# Mutations in a minibinder designed against ferredoxin

A leucine lodged among the cysteines of a loop is the most distinctive residue of this site on ferredoxin, a small iron–sulfur electron carrier. A 94-residue minibinder was modelled against that loop and the surface beside it. All structures and outcomes here came from prediction, and none from laboratory measurement.

Target sequence: MEQNFNVTIRLNGKTQTFSCSSDQTIISGAESAGIELPSSCCAGLCTTCAARLSEGKIDQPDAMGIKPELQDEGYVLLCVAYPRSDLSIEAGQEDALYEAQFGQYQK

Starting binder: GSLREEYEEMFERVRKVHRPRDEEVVEILREDMPELAEFLERNPKYIPAVVNQLLMVAFYGYDVEEFAERILKLMEMEGMERLAEAFRRRVLGQ

In silico complex, binder last:
């Protein structure tokens, strides 16, 4: 059964809240609310839509762009993540994720 | 030989590129995966996705066949069927 959750998203010093269905991705919910978030391929392969979850639970089985350990640390790909509770999210985390994922292997 | 062994030299070059620019990734791919290079030249919005997936294979040993299947899906989404067929035959032998 479909549920709706409140998503609080922070980006560039702004905080916005929107309702997102459990059956839609967070990026789709944001777009429906007129909120622009970083995105590119929308297939879960890149990190352009990377965010960090501070509160709540998500499901992102297609997040092929983030290794499992970093998913456990709260990294989320908003383009393939579905809300499973009310959420608090820091968007715009592409550079942070890149450093966490690859920084130690590249100078 | 395995698919990883076949492309190991390409992945060594990928490992050495610090925060790859569009030009660096496309040039690396042009030698060993020219169909993918062409795809990215025509659809640059997928460059971040392909770069990220290449790095996952190169540093974390993700499967090359799964990488290729993900790329094929992107090519098909853009309706580039002939390019997808050529890429599939080159990398997957089909």
């Amino acid at each position: 059964m479909e549920q709706n959750f409140n998503v609080t998203i922070r980006l560039n010093g702004k905080t916005q809240t929107f309702s997102c269905s459990s059956d839609q991705t967070i990026i789709s919910g944001a777009e429906s609310a007129g909120i622009e978030l970083p995105s590119s391929c929308c297939a879960g392969l890149c990190t352009t839509c990377a965010a960090r979850l501070s509160e709540g639970k998500i499901d992102q089985p297609d997040a092929m762009g983030i290794k499992p350990e970093l998913q456990d640390e709260g990294y989320v790909l908003l383009c393939v993540a579905y809300p499973r509770s009310d959420l608090s999210i820091e968007a715009g985390q592409e550079d942070a994720l890149y450093e966490a994922q690859f920084g130690q292997y590249q100078k | 030989g395995s698919l990883r062994e076949e492309y190991e030299e390409m992945f060594e070059r990928v490992r050495k590129v610090h925060r790859p620019r569009d030009e660096e990734v496309v040039e690396i791919l042009r030698e060993d995966m020219p169909e993918l290079a062409e795809f990215l030249e025509r659809n640059p919005k997928y460059i971040p996705a392909v770069v990220n997936q290449l790095l996952m294979v190169a540093f974390y040993g993700y499967d090359v066949e799964e990488f290729a299947e993900r790329i094929l899906k992107l090519m098909e989404m853009e309706g580039m069927e002939r390019l997808a067929e050529a890429f599939r035959r080159r990398v997957l032998g089909q």

Helix 4 of the binder formed most of the starting interface. Its Ala49, Asn52 and Gln53 met the target loop around Leu45, while its Leu55, Met56, Phe59 and Tyr60 faced a patch including target Tyr98, Phe102 and Tyr105. Each round mutated the running best, initially this design.

## Round 1: Y62M and R70T

With Y62M and R70T, the design came out about level in the prediction and was not kept. Binder loop residue Tyr62 had only grazed target Lys67 and Pro68, and methionine made no lasting contact. In helix 5, threonine retained Arg70's contact with target Leu45 but not with Met64, suggesting that neither original side chain was essential.

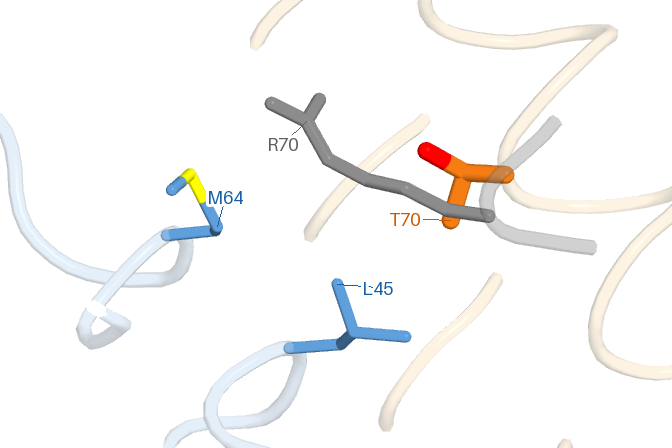
R70T beside target Leu45 and Met64, with the old side chain gray, the new one orange and target residues blue. Each close-up shows one of several predicted models, with close polar atoms joined by dashes; only those that persist from model to model count as bonds in the text.

## Round 2: A49W and M56H

A49W and M56H left the binder far less likely to bind, by the model. Ala49 had nestled against target Cys41, Leu45 and Cys46, and Met56 against target Lys67 and Phe102. The mutant could not be placed reliably, so crowding by tryptophan and a poor fit of polar histidine remained conjectures.

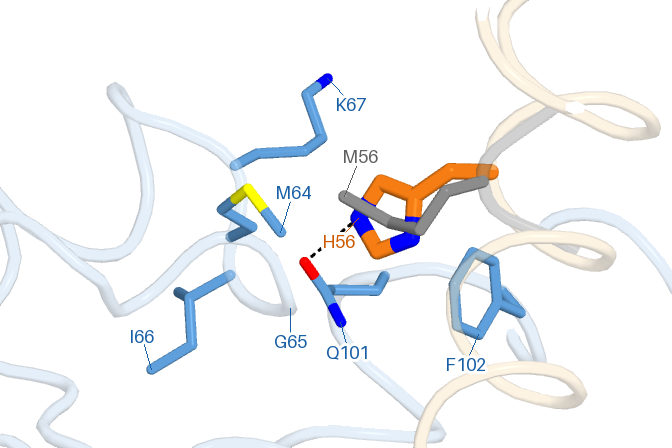
M56H amid target Met64, Gly65, Ile66, Lys67, Gln101 and Phe102.

## Round 3: E24R and Y60L

The design bearing E24R and Y60L was superior by the score and became the running best. Position 24, in helix 2, had no persistent target contact in either form. Leu60 preserved the tyrosine's contacts with target Lys67, Phe102 and Tyr105, and rested against Gln101 instead of hydrogen-bonding to its backbone. Binder Met56 exchanged target Lys67 for Met64 and Gly65, and binder Phe59 reached target Phe102. The smaller leucine may have let its neighbours settle, although it was not tested alone.

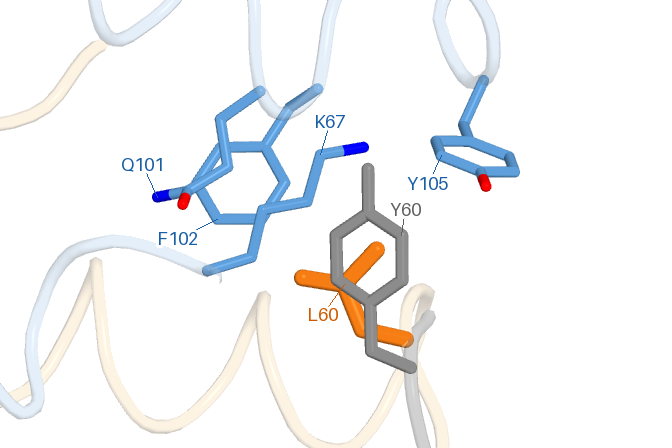
Y60L among target Lys67, Gln101, Phe102 and Tyr105.

## Round 4: R15E and H18L

R15E and H18L made no appreciable difference to the prediction and were set aside. Position 15, in helix 1, only brushed target Gln106 with either charge. In the following loop, Leu18 kept the histidine's backbone hydrogen bond to target Tyr98 and added one to Gln106, while binder Val17 lost its own. Such bonds plausibly depended little on the side chain.

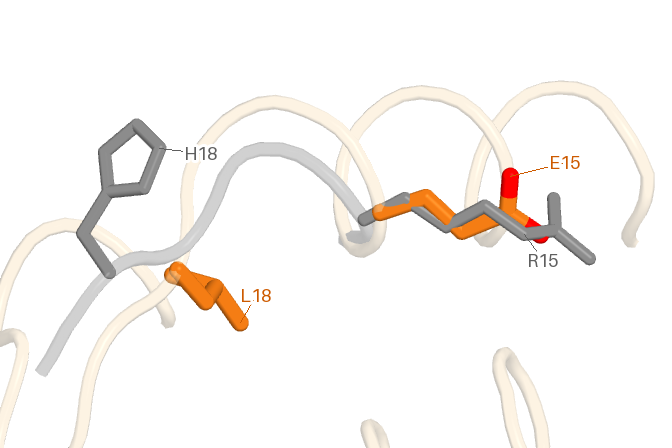
H18L and R15E, with the old binder laid onto the new pose and no target residue close enough to be drawn.

## Round 5: R21K and A49K

Combining R21K with A49K put the design far behind in the prediction. Lysine in the binder's loop did not sustain Arg21's salt bridge to target Glu94. Lys49 touched target Cys41 and Cys46 but lost the alanine's contact with Leu45. A long, charged side chain probably suited this close, largely nonpolar spot poorly.

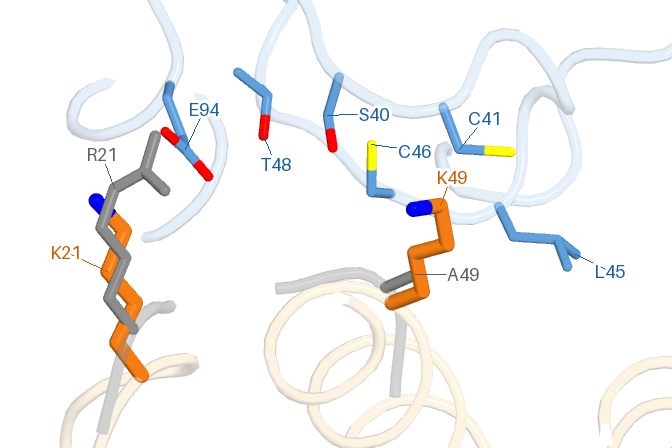
A49K and R21K with target Cys41, Leu45, Cys46 and Glu94.

## Round 6: P48I, F59L and R70W

The triple mutant P48I, F59L and R70W was inferior by the score. In helix 4, Ile48 lay against target Cys46, which proline had only skimmed. Leu59 retained the phenylalanine's partners, target Phe102, Tyr105 and Gln106, while Trp70 kept target Leu45 but lost Met64. The contacts did not single out a cause.

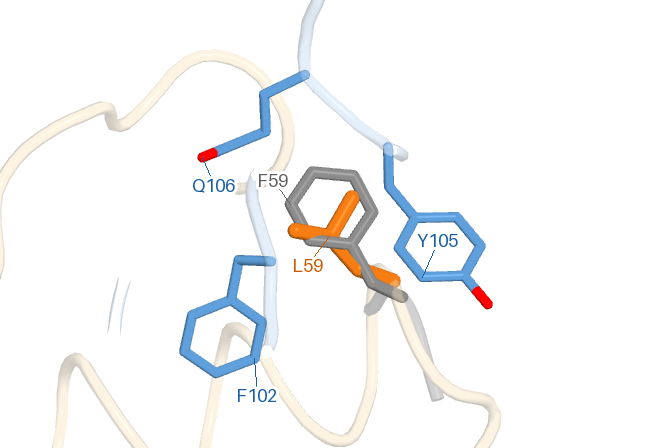
F59L against target Phe102, Tyr105 and Gln106.

## Round 7: L55P and L60I

After L55P and L60I, the model judged binding much less likely. Pro55 kept the leucine's contact with target Phe102 but lost Tyr98, and Ile60 no longer reached target Gln101. Proline lacks a backbone amide hydrogen and may have strained helix 4, the binder's main contact surface.

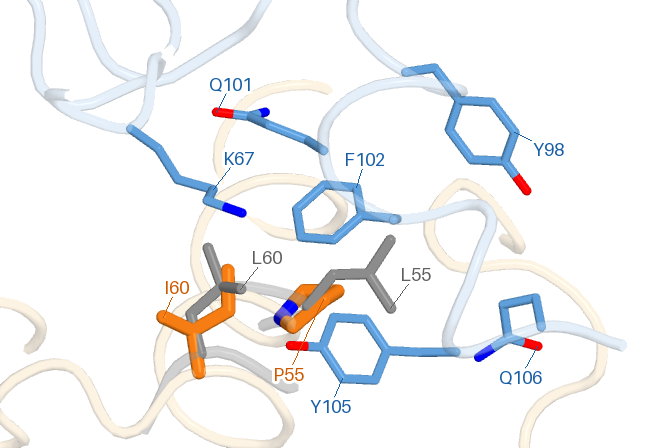
L60I and L55P near target Lys67, Tyr98, Gln101, Phe102 and Tyr105.

## Round 8: F59G and R70K

F59G together with R70K came out behind in the prediction. Phe59 had covered target Phe102, Tyr105 and Gln106, whereas glycine scarcely reached Tyr105. Binder Lys70 and Met56 both lacked the former contact with target Met64. Since threonine had been tolerated at position 70, removal of the ring seemed the likelier cause.

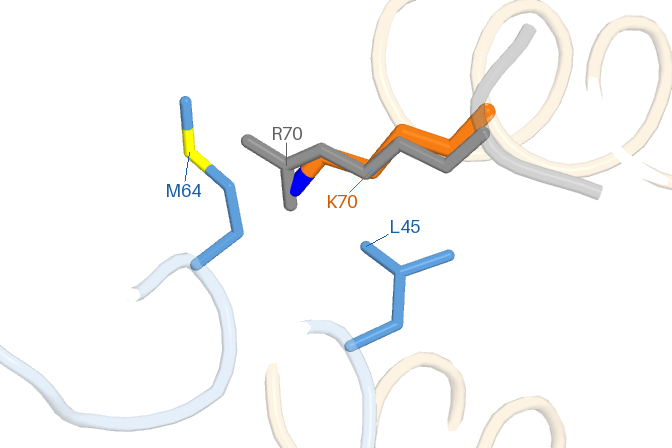
R70K beside target Leu45 and Met64.

## Round 9: Q53R and L60F

By the score, Q53R with L60F was inferior to the running best. Gln53 had hydrogen-bonded to the backbone of target Leu45 and Met64 and leaned on Leu45; arginine kept only the Met64 bond. Phe60 met the same target residues as leucine. Glutamine's amide, which can both donate and accept hydrogen bonds, may have matched the exposed backbone better.

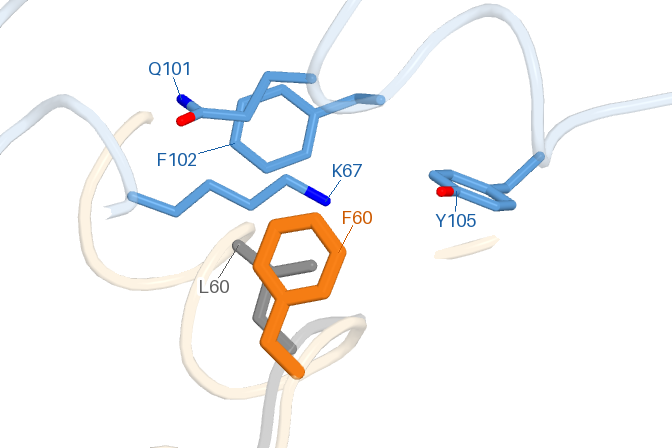
L60F among target Lys67, Gln101, Phe102 and Tyr105.

## Round 10: R15Q and V17T

R15Q and V17T left the prediction essentially unchanged and were not carried forward. Gln15 remained at the fringe of target Gln106, and loop residue Thr17 kept the valine's backbone hydrogen bond to it. As in round 4, binder Asn52 lost contact with target Gln101 and Phe102 at no evident cost.

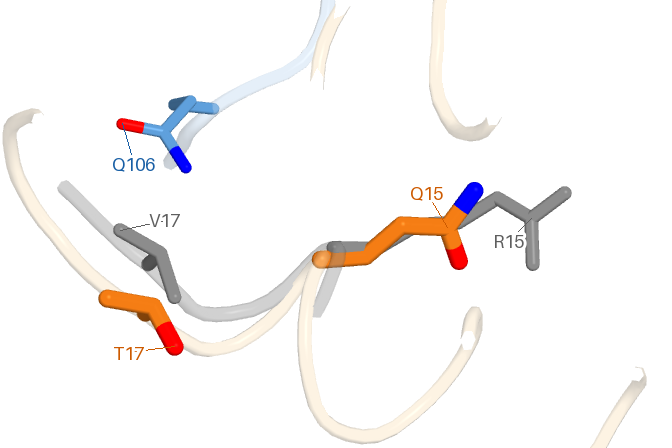
V17T and R15Q near target Gln106.

## Round 11: Q53R and L55Q

Pairing Q53R with L55Q made the design less likely to bind, by the model. Arg53 again lost hold of target Leu45. Gln55 stayed against target Tyr98 and Phe102 and added a hydrogen bond to Tyr98. That bond evidently did not offset the cost, which may have come from the arginine or from placing an amide against aromatic rings.

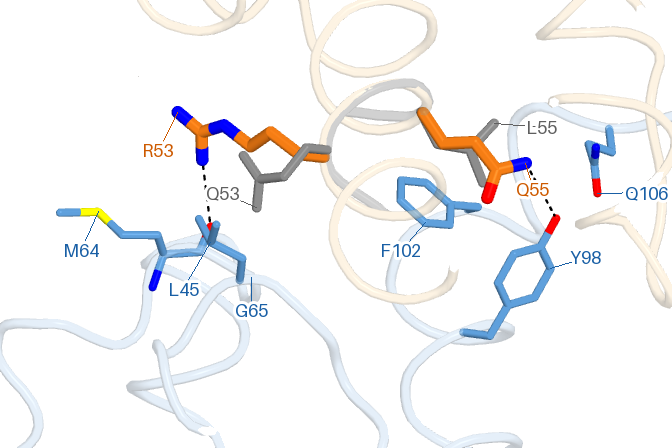
L55Q and Q53R with target Leu45, Met64, Tyr98 and Phe102.

## Round 12: R21N, L55V and F59W

R21N, L55V and F59W together fell behind in the prediction. Asn21 gave up the salt bridge to target Glu94, and the shorter Val55 reached target Phe102 but not Tyr98. Trp59 found no partners beyond those of phenylalanine, so its added bulk apparently offered little in return.

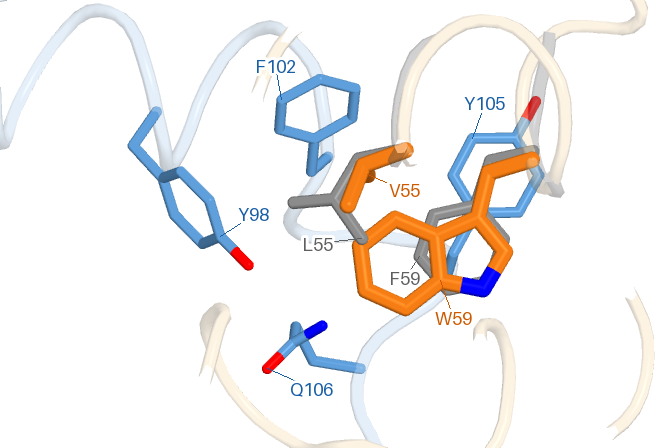
F59W and L55V against target Tyr98, Phe102, Tyr105 and Gln106.

## Round 13: H18F, N52R and L55M

The variant with H18F, N52R and L55M was far inferior by the score. Asn52 had hydrogen-bonded to target Gln101 and the backbone of Leu45 and Gly65, and touched Phe102. Arginine traded all this for a salt bridge to target Glu94. Phe18 lost the backbone bond to target Tyr98, while Met55 kept the leucine's contacts. Losing the short amide's grip on the target backbone was the most plausible explanation.

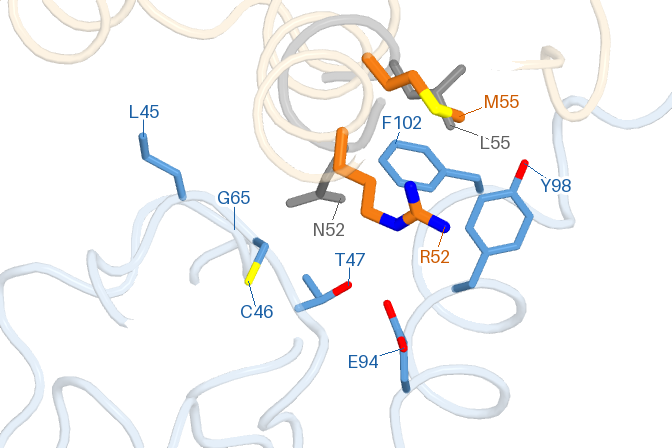
N52R and L55M with target Leu45, Gly65, Glu94, Tyr98 and Phe102.

## Round 14: A49M and Q53F

With A49M and Q53F, predicted binding became far less likely. Met49 added target Cys41 to the alanine's contacts, and Phe53 lay against target Leu45 and Met64 but could not hydrogen-bond to them as glutamine had. Binder Met56 lost target Met64, and binder Leu74 lost target Leu45. The new bulk may have pushed these surfaces apart.

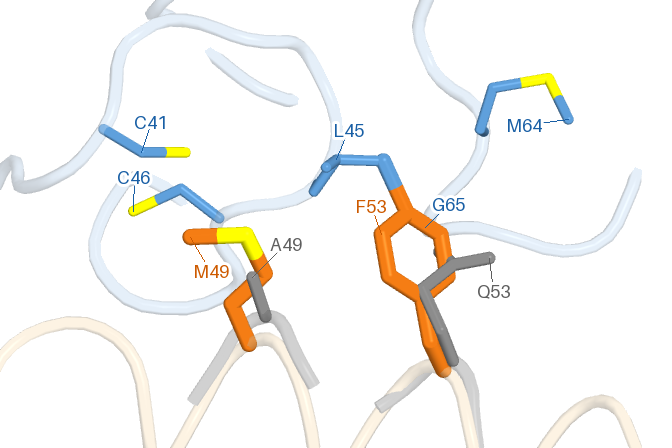
A49M and Q53F beside target Cys41, Leu45, Cys46 and Met64.

## Round 15: A49L and F59L

A49L plus F59L proved inferior by the score. Leu59 again kept the phenylalanine's partners, and Leu49 gained target Cys41. However, binder Gln53 lost its bond to target Met64, and in helix 5 Arg70 and Leu74 parted from target Met64 and Leu45, respectively. This was consistent with a larger residue 49 acting as a wedge.

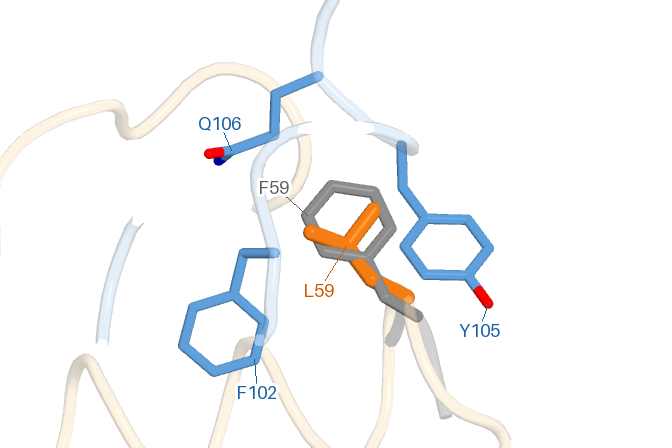
F59L beside target Phe102, Tyr105 and Gln106.

## Round 16: A49M, F59Y and L60I

The combination of A49M, F59Y and L60I trailed the running best in the prediction. Tyr59 added a hydrogen bond to target Gln106, but Ile60 lost target Lys67 and Gln101. Met49 met the same target residues as alanine, yet binder Arg70 and Leu74 again lost their contacts, supporting the wedge interpretation.

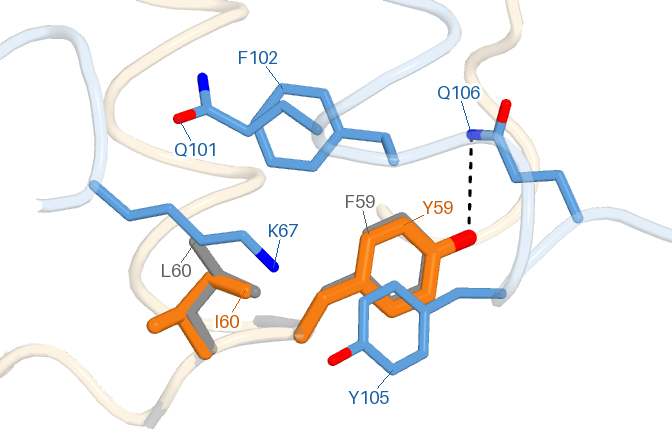
L60I and F59Y with target Lys67, Gln101, Phe102, Tyr105 and Gln106.

## Round 17: H18E, P20G and I47R

H18E, P20G and I47R brought the design out ahead in the prediction, and it became the running best. The loop mutations removed His18's backbone bond and Pro20's contact with target Tyr98, and position 47, in helix 4, stayed clear of the target. Binder Arg19 now lay along target Asp95 and Tyr98, and binder Met56 gained target Ile66, although Arg21's salt bridge to target Glu94 disappeared. Glycine may have freed the loop to reposition Arg19, but the contacts explained the gain only in part.

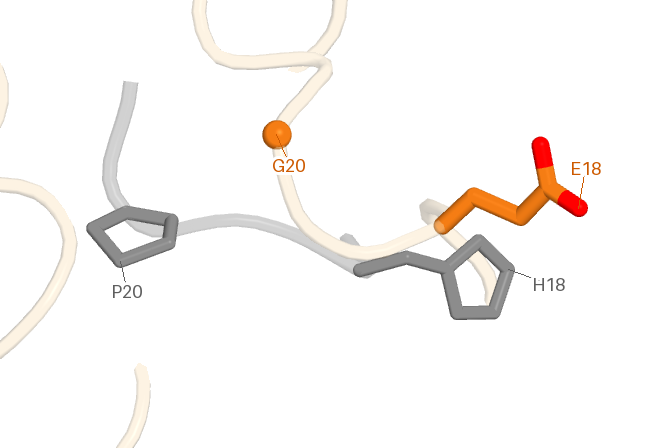
P20G and H18E, with the old binder laid onto the new pose and no target residue close enough to be drawn.

## The resulting design and what the target favored

The best design overall carried H18E, P20G, E24R, I47R and Y60L. It was far superior to the start by the score, and its interface was predicted with confidence.

Final binder: GSLREEYEEMFERVRKVERGRDERVVEILREDMPELAEFLERNPKYRPAVVNQLLMVAFLGYDVEEFAERILKLMEMEGMERLAEAFRRRVLGQ

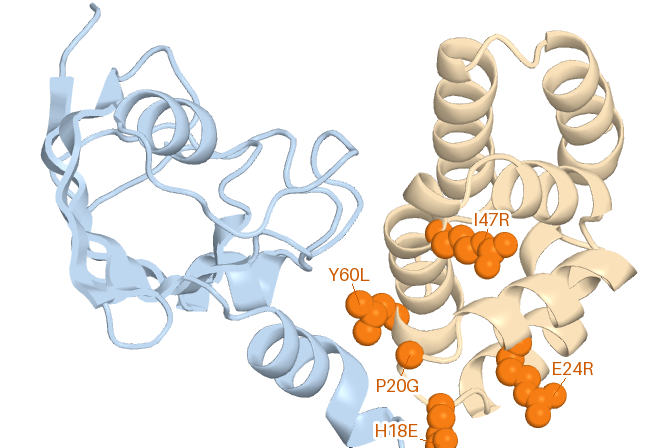
The whole final complex, with the target pale blue, the binder pale orange and side chains that differ from the start as orange spheres.

Because mutations always came in groups, preferences at single positions remained inferences. At the target's loops, the predictions favored a small alanine at binder position 49, against Leu45 and Cys46, and the amides of binder Asn52 and Gln53, bonded to the backbone of target Leu45, Met64 and Gly65. Around target Phe102 they favored a hydrophobic face of binder Leu55, Met56, Phe59 and Leu60. At the edges, binder Arg19 paired with target Asp95 and binder Leu74 covered target Leu45, while positions 15 and 17 tolerated substitution.

The predictions argued against bulk or charge at binder position 49, replacement of the amides at 52 and 53, and proline or glycine within the hydrophobic face of helix 4. An added hydrogen bond or salt bridge did not rescue designs that disturbed this close fit.